Designing a minibinder for a Flavobacteriaceae outer membrane beta-barrel protein

How can a pair of helices fit against beta strands studded with aromatic and aliphatic side chains, while also accommodating the polar loops beside them? That is the problem posed by this site on an outer membrane protein beta-barrel domain-containing protein from Flavobacteriaceae.

Target sequence: MKKITSLLLLCSLFIFQNSKAQNQPGDLVDDILLIADQFAKPAASAAAYQANSGWFSSAIALDKWEFEISANGNALFVPKSEQSFTVSNNNFKVLRIKNSTTGIVPTAFGKRSDVVYEGEILGQEFEFDAIEGIDKSVVIHPFVQLAVGLPYETEFAMRYAPEITIGEVAVSTVGFGLKHNLSQYFRFNDPDRDLQLAVSGAYNIFDVGYSFQPVDIKIATLDVIDVDANLWMAKALASKKYGNFEVFGGLGATNSNYDYIMGGSGSGLADVNNALLRIGDSQTQFKGDIGFNLYYDWFKFSTMITAGKFFNLNMGLHFRI

Starting minibinder, 63 residues: MLELVIKGVALFLKVVEAAENEDDDMDDEELMAEARDEHFEILFEMFEAGKERDREERRRRHQ

Co-folded model of the target and the binder:
């Protein structure tokens, strides 16, 4: 009886100690997700602002069945606080920072760091460099739009940019927007004289791919992160014409849903991607717009600045058909 | 009107040129502030010109 009890106790201690002493691949995946989330989240948030900028610069809709084609450029400014983040050994299950307890590493926008991660999985040691950012504080995104006037002082617009690769970053967008003039329901609604009011919404699909120097995390080699975003915007806007000049302002909100896909090779890649489904998230953010339009016959020039988490400048050249 | 369009395009092209220069020749916060301030300067110039045009139009109607 005592010998059986002692053997069962010894087996229990062996199982318990063996379980505690062994780092599992799932713990490494959790550490990689922690890094990936903080690395990519500023870029995901910036994408929401950039994809939702430049929509509808006037409360006045195109006349029914009139068409407008536009060439647009957008510049998004990344604050320094969104260019780096702090990592600490206390936050990791497996990883640690080589020769330190903390480190500053770049987000997708930041400058290369000399930080090296190290760890041990299944008795095998490994190390890898912190992922490089693109070292950009201003992000440029060109796109085209086509708009058409609909009945009831309503306007539909489409936005498109094919995949454009600048360095290691590939960006593409497709969007749809709808604007409805509210001033048509009010008594003082002369579009050439009176303040105009409208509501608008847009839906955008924004895809970003970033190819970085391969990172060997032992269970896989990672070399690309893709961010697919579905972005909603709602904006109330007001505008007023002064001859060929129109000033406008808007207040709006965005809702963003993000999916991350890691590219690379190795048997552990599927595990990383399955875990990435846990950090796909929904965010709601507010923004304010102000800008102006200049009209000249079939031509319109527009500019818009957007304030919120990110500062944004949009410029458009518009041509009525 | 054309001068104001040129100013707006020039503002955006300045930002694009700075963004393509990876050497950090200009402070990013300074670039943002310059873009913001120039955008408002153009806006206020146009707004004042628009108000003057409205004033002249009203004056003609009352004569």
């Amino acid at each position: 009886m005592k010998k059986i009890t002692s053997l069962l106790l010894l087996c229990s201690l062996f199982i318990f100690q063996n379980s505690k002493a062994q780092n599992q691949p799932g713990d490494l995946v959790d550490d990689i997700l922690l890094i990936a989330d903080q690395f990519a989240k500023p870029a995901a948030s910036a994408a929401a602002y950039q994809a939702n900028s430049g929509w509808f610069s006037s409360a006045i809709a195109l006349d029914k069945w009139e068409f407008e084609i536009s060439a647009n450029g957008n510049a998004l400014f990344v604050p320094k606080s969104e260019q780096s983040f702090t990592v600490s050994n206390n936050n990791f299950k497996v990883l640690r920072i080589k020769n330190s307890t903390t480190g500053i590493v770049p987000t997708a926008f930041g400058k290369r760091s000399d930080v090296v991660y190290e760890g041990e999985i299944l008795g095998q040691e490994f190390e890898f460099d912190a992922i490089e950012g693109i070292d950009k504080s201003v992000v440029i995104h060109p796109f085209v739009q086509l708009a058409v006037g609909l009945p009831y002082e309503t306007e539909f617009a489409m936005r498109y940019a094919p995949e454009i690769t600048i360095g290691e970053v590939a960006v593409s967008t497709v969007g749809f927007g709808l604007k409805h003039n509210l001033s048509q329901y009010f008594r003082f609604n002369d579009p050439d004289r009176d303040l105009q009011l409208a509501v608008s919404g847009a839906y955008n699909i924004f895809d970003v791919g970033y190819s970085f120097q391969p990172v060997d995390i032992k269970i896989a080699t990672l070399d690309v992160i893709d961010v697919d975003a579905n972005l909603w915007m709602a904006k109330a806007l007001a505008s007023k014409k002064y001859g060929n000049f129109e000033v406008f302002g808007g207040l709006g909100a965005t809702n963003s849903n993000y999916d991350y896909i890691m590219g690379g090779s190795g048997s552990g890649l599927a595990d990383v991607n399955n875990a990435l489904l846990r950090i796909g998230d929904s965010q709601t953010q507010f923004k304010g717009d102000i800008g102006f339009n200049l009209y000249y016959d079939w031509f319109k020039f527009s500019t818009m600045i957007t304030a919120g988490k990110f500062f944004n400048l949009n410029m458009g050249l518009h041509f009525r058909i | 009107m054309l001068e104001l369009v040129i100013k707006g395009v020039a503002l955006f092209l300045k930002v694009v040129e700075a963004a393509e220069n990876e050497d950090d020749d200009m402070d990013d916060e300074e670039l943002m502030a310059e873009a913001r301030d120039e955008h408002f300067e153009i806006l206020f110039e146009m707004f004042e010109a628009g108000k003057e045009r409205d004033r002249e139009e009203r004056r003609r109607r009352h004569q």

All structures and binding outcomes here are computed predictions, with no experimental measurements behind them. Each design adds binder mutations to the baseline, meaning the best design so far, and is compared with it.

1. Is the I42D design predicted to bind less or more avidly than the starting baseline? Result: Far less avidly. I42, in binder helix 2, rests against the target's F292, whereas the mutant has no reliable modelled placement. Aspartate probably pays heavily for shedding water beside an aromatic ring that cannot balance its charge.

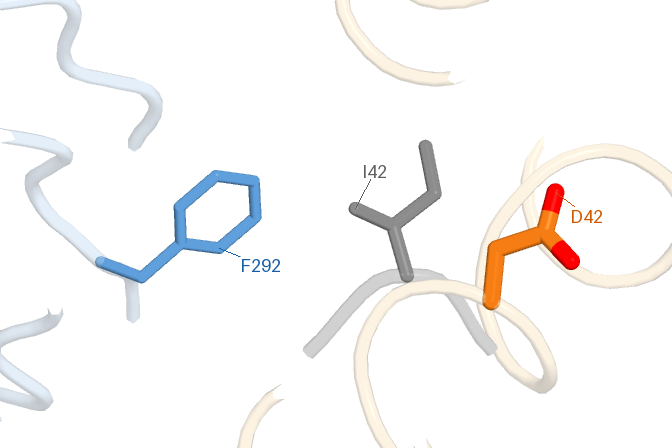
I42D laid onto the earlier design's pose beside target F292, with the old side chain gray, the new one orange and the target blue. Here and below, any dashes link polar atoms that lie close in one sampled model; the text follows the consensus of the predictions, so the two can differ.

2. Does L31M with R36L favour or disfavour predicted binding? Result: Disfavours it. In the baseline, these helix 2 residues meet target phenylalanines, L31 touching F77 and R36 touching F311. The new design cannot be placed with confidence. Both replacements are nonpolar, so hydrophobicity alone seems insufficient, though neither can be blamed separately.

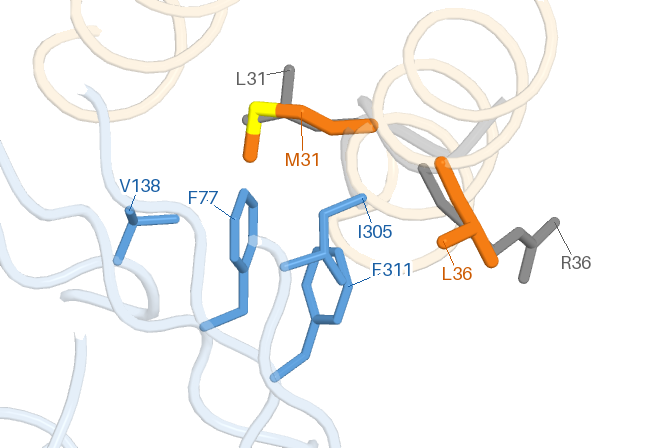
R36L and L31M with target F77, V138, I305 and F311.

3. How does a design with V5L and F12L compare with the baseline? Result: It is predicted to underperform. On helix 1, V5 contacts target F301, while F12 spreads over target G73, N74, L313 and M315. The mutant's contacts are uncertain. Leucine may cover that patch less well than a flat ring, or crowd position 5, or both.

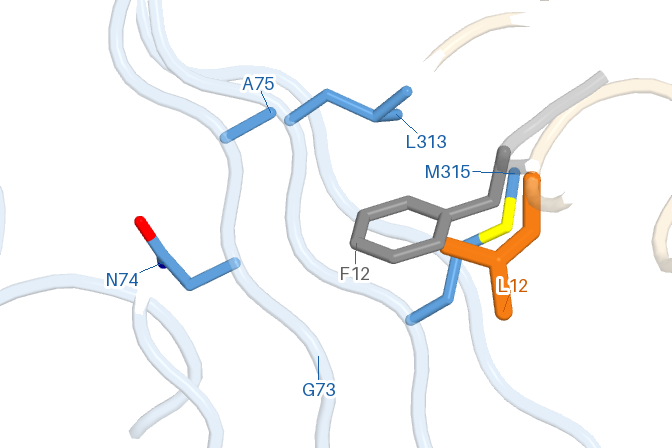
F12L with target G73, N74, A75, L313 and M315.

4. A quick check on A19S: predicted gain, loss or wash? Result: A wash, so the baseline stays. A19, in helix 1, touches target V138 and I140. Serine keeps the V138 contact, loses I140 and forms a backbone hydrogen bond to target K136. Its small size may be why it is tolerated.

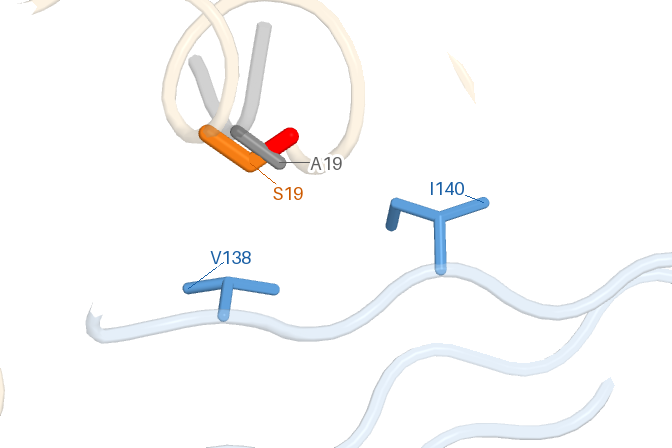
A19S with target V138 and I140.

5. Is R36D expected to increase affinity for the target? Result: No; a decrease is expected. Binder R36 lies against F311 in a target loop, and no dependable arrangement emerges with aspartate. Arginine offers a ring both a long hydrocarbon stem and a positive charge, so short, negative aspartate is plausibly a poor substitute.

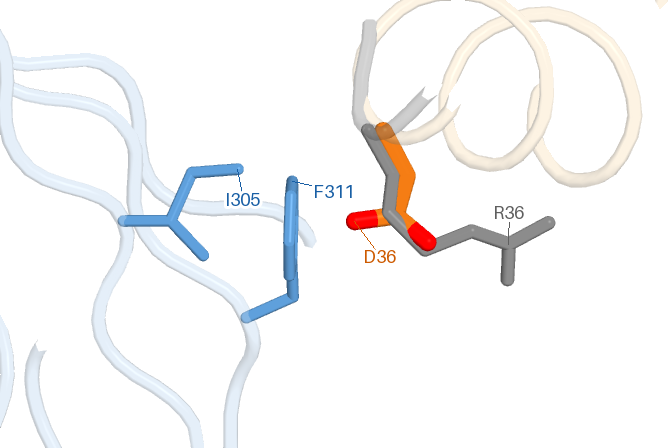
R36D with target I305 and F311.

6. Should a design with L31F and R36A bind less or more avidly than the baseline? Result: Less avidly, by prediction. The original side chains meet target F77 and F311, respectively; where their replacements sit is unresolved. Phenylalanine could be too bulky at 31, and alanine too short at 36, but the pair does not separate these possibilities.

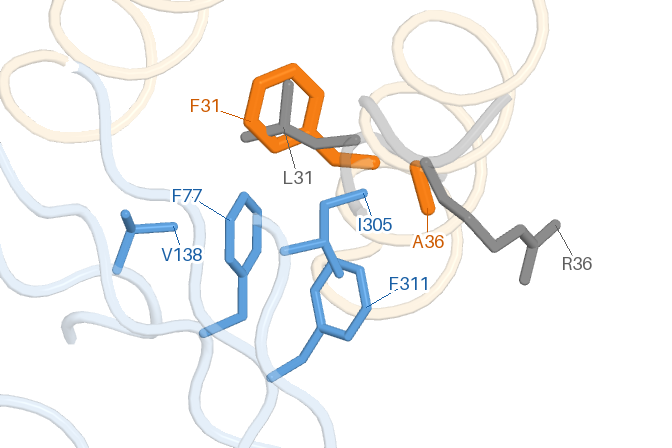
L31F and R36A with target F77, V138, I305 and F311.

7. Does M32Q favour or disfavour modelled binding? Result: Neither, it seems, and methionine is retained. At this helix 2 position, both side chains contact target F77 and F311. Glutamine has a similar reach and flexibility, which may let it preserve the packing despite its polar tip.

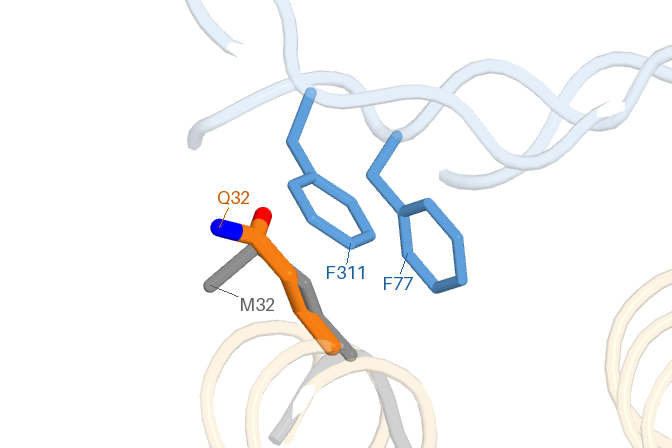
M32Q with target F77 and F311.

8. How does M1Y fare against the baseline? Result: It is predicted to underperform. M1, in the binder's N-terminal loop, leans on target L294 and Y296. With tyrosine, the model settles on no trustworthy complex. A broad, rigid ring may fit this spot less readily than flexible methionine.

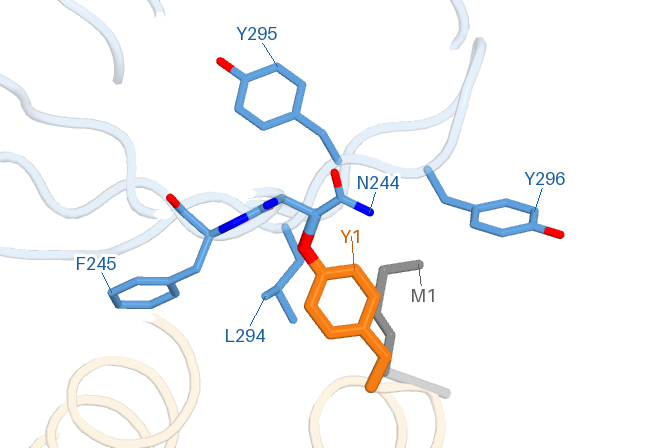
M1Y with target N244, F245, L294, Y295 and Y296.

9. V15L together with D54L: gain, loss or wash? Result: A predicted loss. V15 on helix 1 contacts target F77, while D54 on helix 2 only grazes target Y242. The mutant's position is uncertain. Crowding near F77 or removal of a water-friendly carboxylate could each contribute.

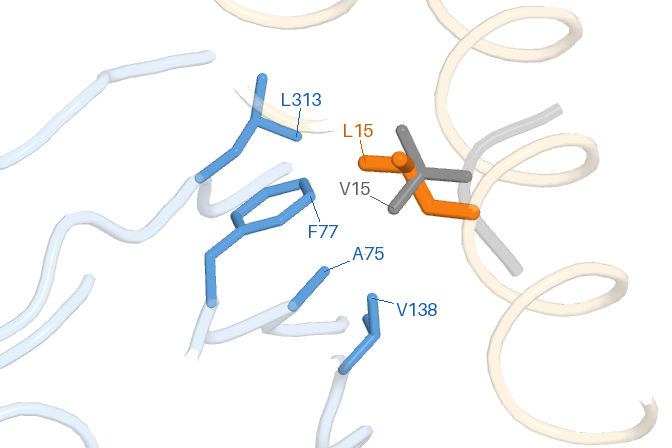
V15L with target A75, F77, V138 and L313.

10. Is M1V expected to raise affinity? Result: No; little change is expected, and the baseline stands. Valine just brushes target L294, giving up methionine's packing against L294 and Y296. This suggests that those terminal contacts contribute little, and that tyrosine's difficulty lies in accommodating its ring.

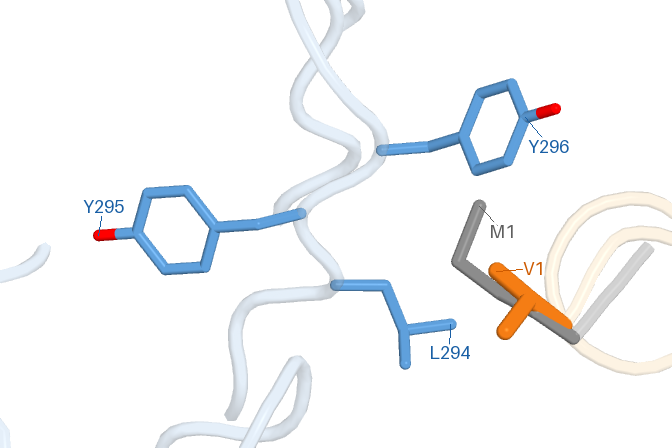
M1V with target L294, Y295 and Y296.

11. With M1F and R36M, is the binder predicted to bind less or more avidly? Result: Less avidly. Baseline M1 meets target L294 and Y296, and R36 meets target F311; the mutant yields no reliable contacts to compare. The outcome echoes those of M1Y and the other R36 replacements, but either mutation could be responsible.

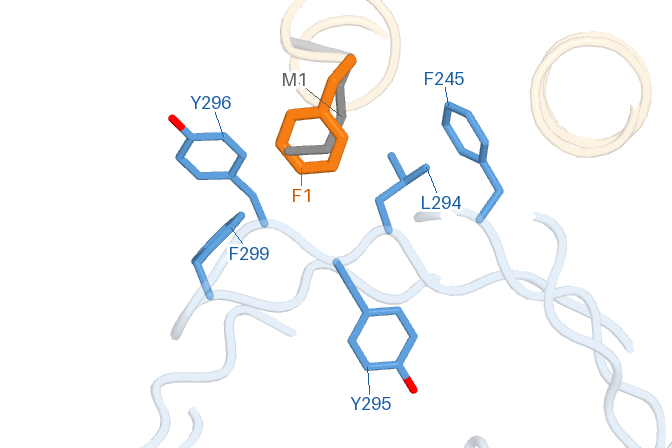
M1F with target F245, L294, Y295, Y296 and F299.

12. Does A19L favour or disfavour predicted binding? Result: Disfavours it. Alanine fits against target V138 and I140, whereas the leucine design cannot be confidently positioned. Since serine is tolerated, limited room seems the likeliest explanation, even though leucine suits these nonpolar neighbours chemically.

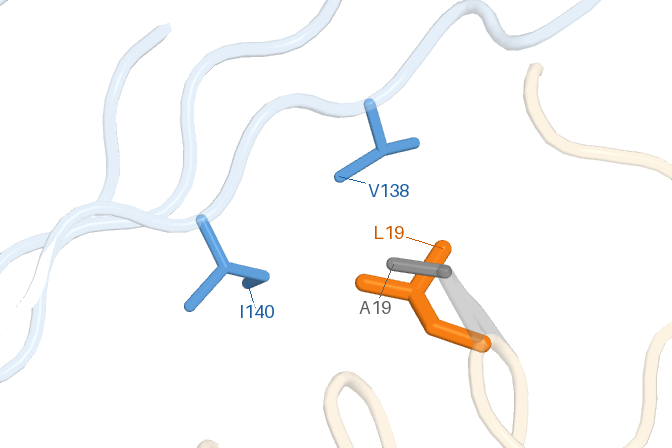
A19L with target V138 and I140.

13. How does R53Q measure up against the baseline? Result: It is predicted to outperform it and becomes the new baseline. On helix 2, R53 only skims target Y242 and N244. Glutamine settles against target G243 and hydrogen bonds to the N244 backbone. Binder D54 also gains a hydrogen bond to the G243 backbone, while binder L43 loses contact with target F245. The shorter amide side chain appears better matched to this loop's exposed peptide groups.

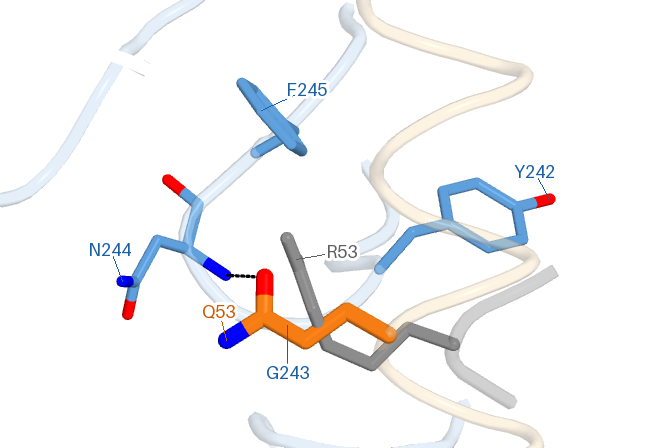
R53Q with target Y242, G243, N244 and F245.

14. L31K plus Q53N: gain, loss or wash? Result: A predicted loss, so L31 and Q53 stay. Lysine trades leucine's packing on target F77 for glancing contact with F77 and S137. Asparagine, one carbon shorter than glutamine, scarcely reaches target Y242 and G243, and the hydrogen bonds from binder positions 53 and 54 disappear. New contacts elsewhere, including binder D28 with target Q83 and binder A35 with target F77, apparently do not compensate. Charge at 31, reduced reach at 53, or both may be the cause.

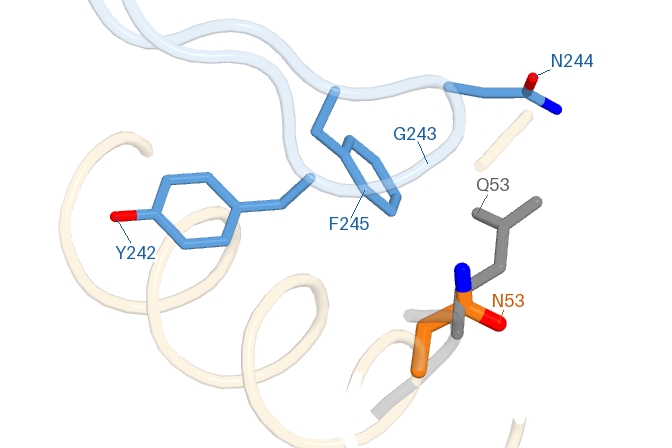
Q53N with target Y242, G243, N244 and F245.

15. Are V9I and A35V together expected to increase affinity? Result: Yes, an increase is expected, and both join the baseline. On helix 1, I9 keeps valine's target partners, F301 and M315. On helix 2, A35 hardly reaches target F77, whereas V35 packs against target F311. Binder A19 gains a backbone hydrogen bond to target K136 as binder E22 loses its salt bridge to that lysine. Slightly larger nonpolar groups may fill the interface better, though their separate contributions are unknown.

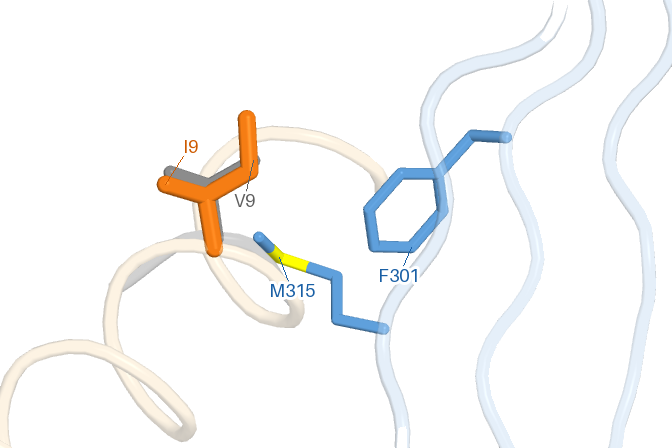
V9I with target F301 and M315.

16. Is the D28V design predicted to bind less or more avidly than the baseline? Result: More avidly, and it is carried forward. D28, in helix 2, touches and hydrogen bonds to target S137. Valine gives up the bond, keeps the contact and adds target F77, V78 and P79, a nonpolar patch that probably suits it better than a carboxylate. Binder E29 gains a hydrogen bond to the target's K80 backbone. Binder E22 now touches S137, although it also approaches the like charge of target D135.

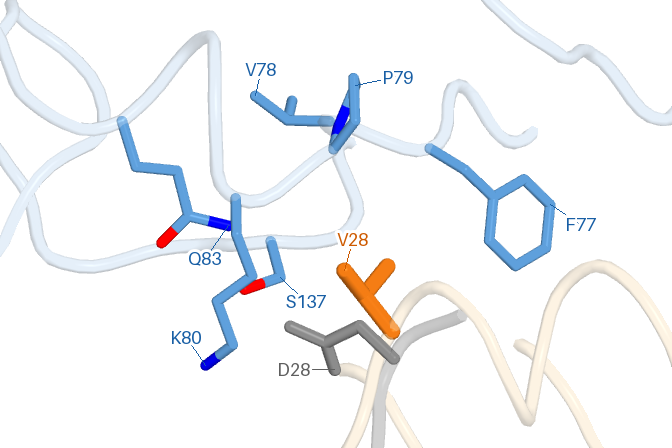
D28V with target F77, V78, P79, K80, Q83 and S137.

17. Does L11P with M46A favour or disfavour predicted binding? Result: Favours it, and both are kept. Position 11, in helix 1, only grazes target L313 before and after. On helix 2, M46 contacts target F245, F292 and L294, while alanine retains just F245. Binder V5 gains target F299, binder F12 gains target A75, and binder H39 switches its hydrogen bond from target T303 to the I290 backbone. Proline usually disrupts helices and alanine removes packing, so the local contacts do not explain the gain. The helices may reseat slightly, but neither mutation can be credited alone.

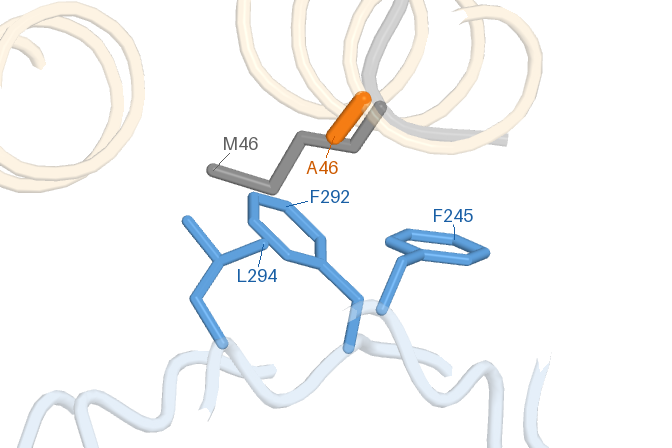
M46A with target F245, F292 and L294.

The best design overall carries V9I, L11P, D28V, A35V, M46A and R53Q. It has a confidently modelled interface and is predicted to bind far better than the start.

Final sequence: MLELVIKGIAPFLKVVEAAENEDDDMDVEELMAEVRDEHFEILFEAFEAGKEQDREERRRRHQ

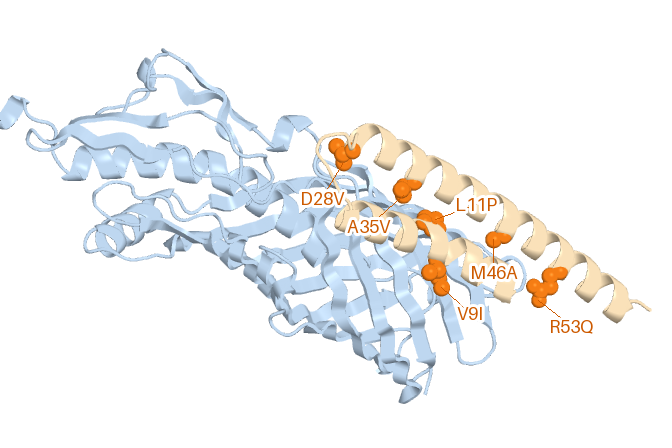
The whole final complex, with the target pale blue, the binder pale orange and side chains that differ from the start as orange spheres.

What does this target want from a binder? The predictions favour a broad, mostly nonpolar face with carefully sized side chains. On helix 1, V5, I9, F12, V15 and V16 cover target residues including F301, M315, L313, F77 and I140, while position 19 suits small alanine or serine. On helix 2, V28, L31, M32, V35 and R36 gather around target F77 and F311, with valine preferred to aspartate at 28 and glutamine acceptable at 32. Binder H39, F40, I42, L43, A46 and F47 continue the face across target I305, F292 and F245. At the target's G243 and N244 loop, the predictions favour polar groups that reach the backbone, particularly glutamine at binder position 53.

The clearest things to avoid, by prediction, are aspartate at binder position 42 above all, aspartate at 36, leucine at 19 and tyrosine at 1. Replacing V5, F12, V15, L31 or D54, or shortening Q53, also calls for caution, although that evidence comes only from paired mutations.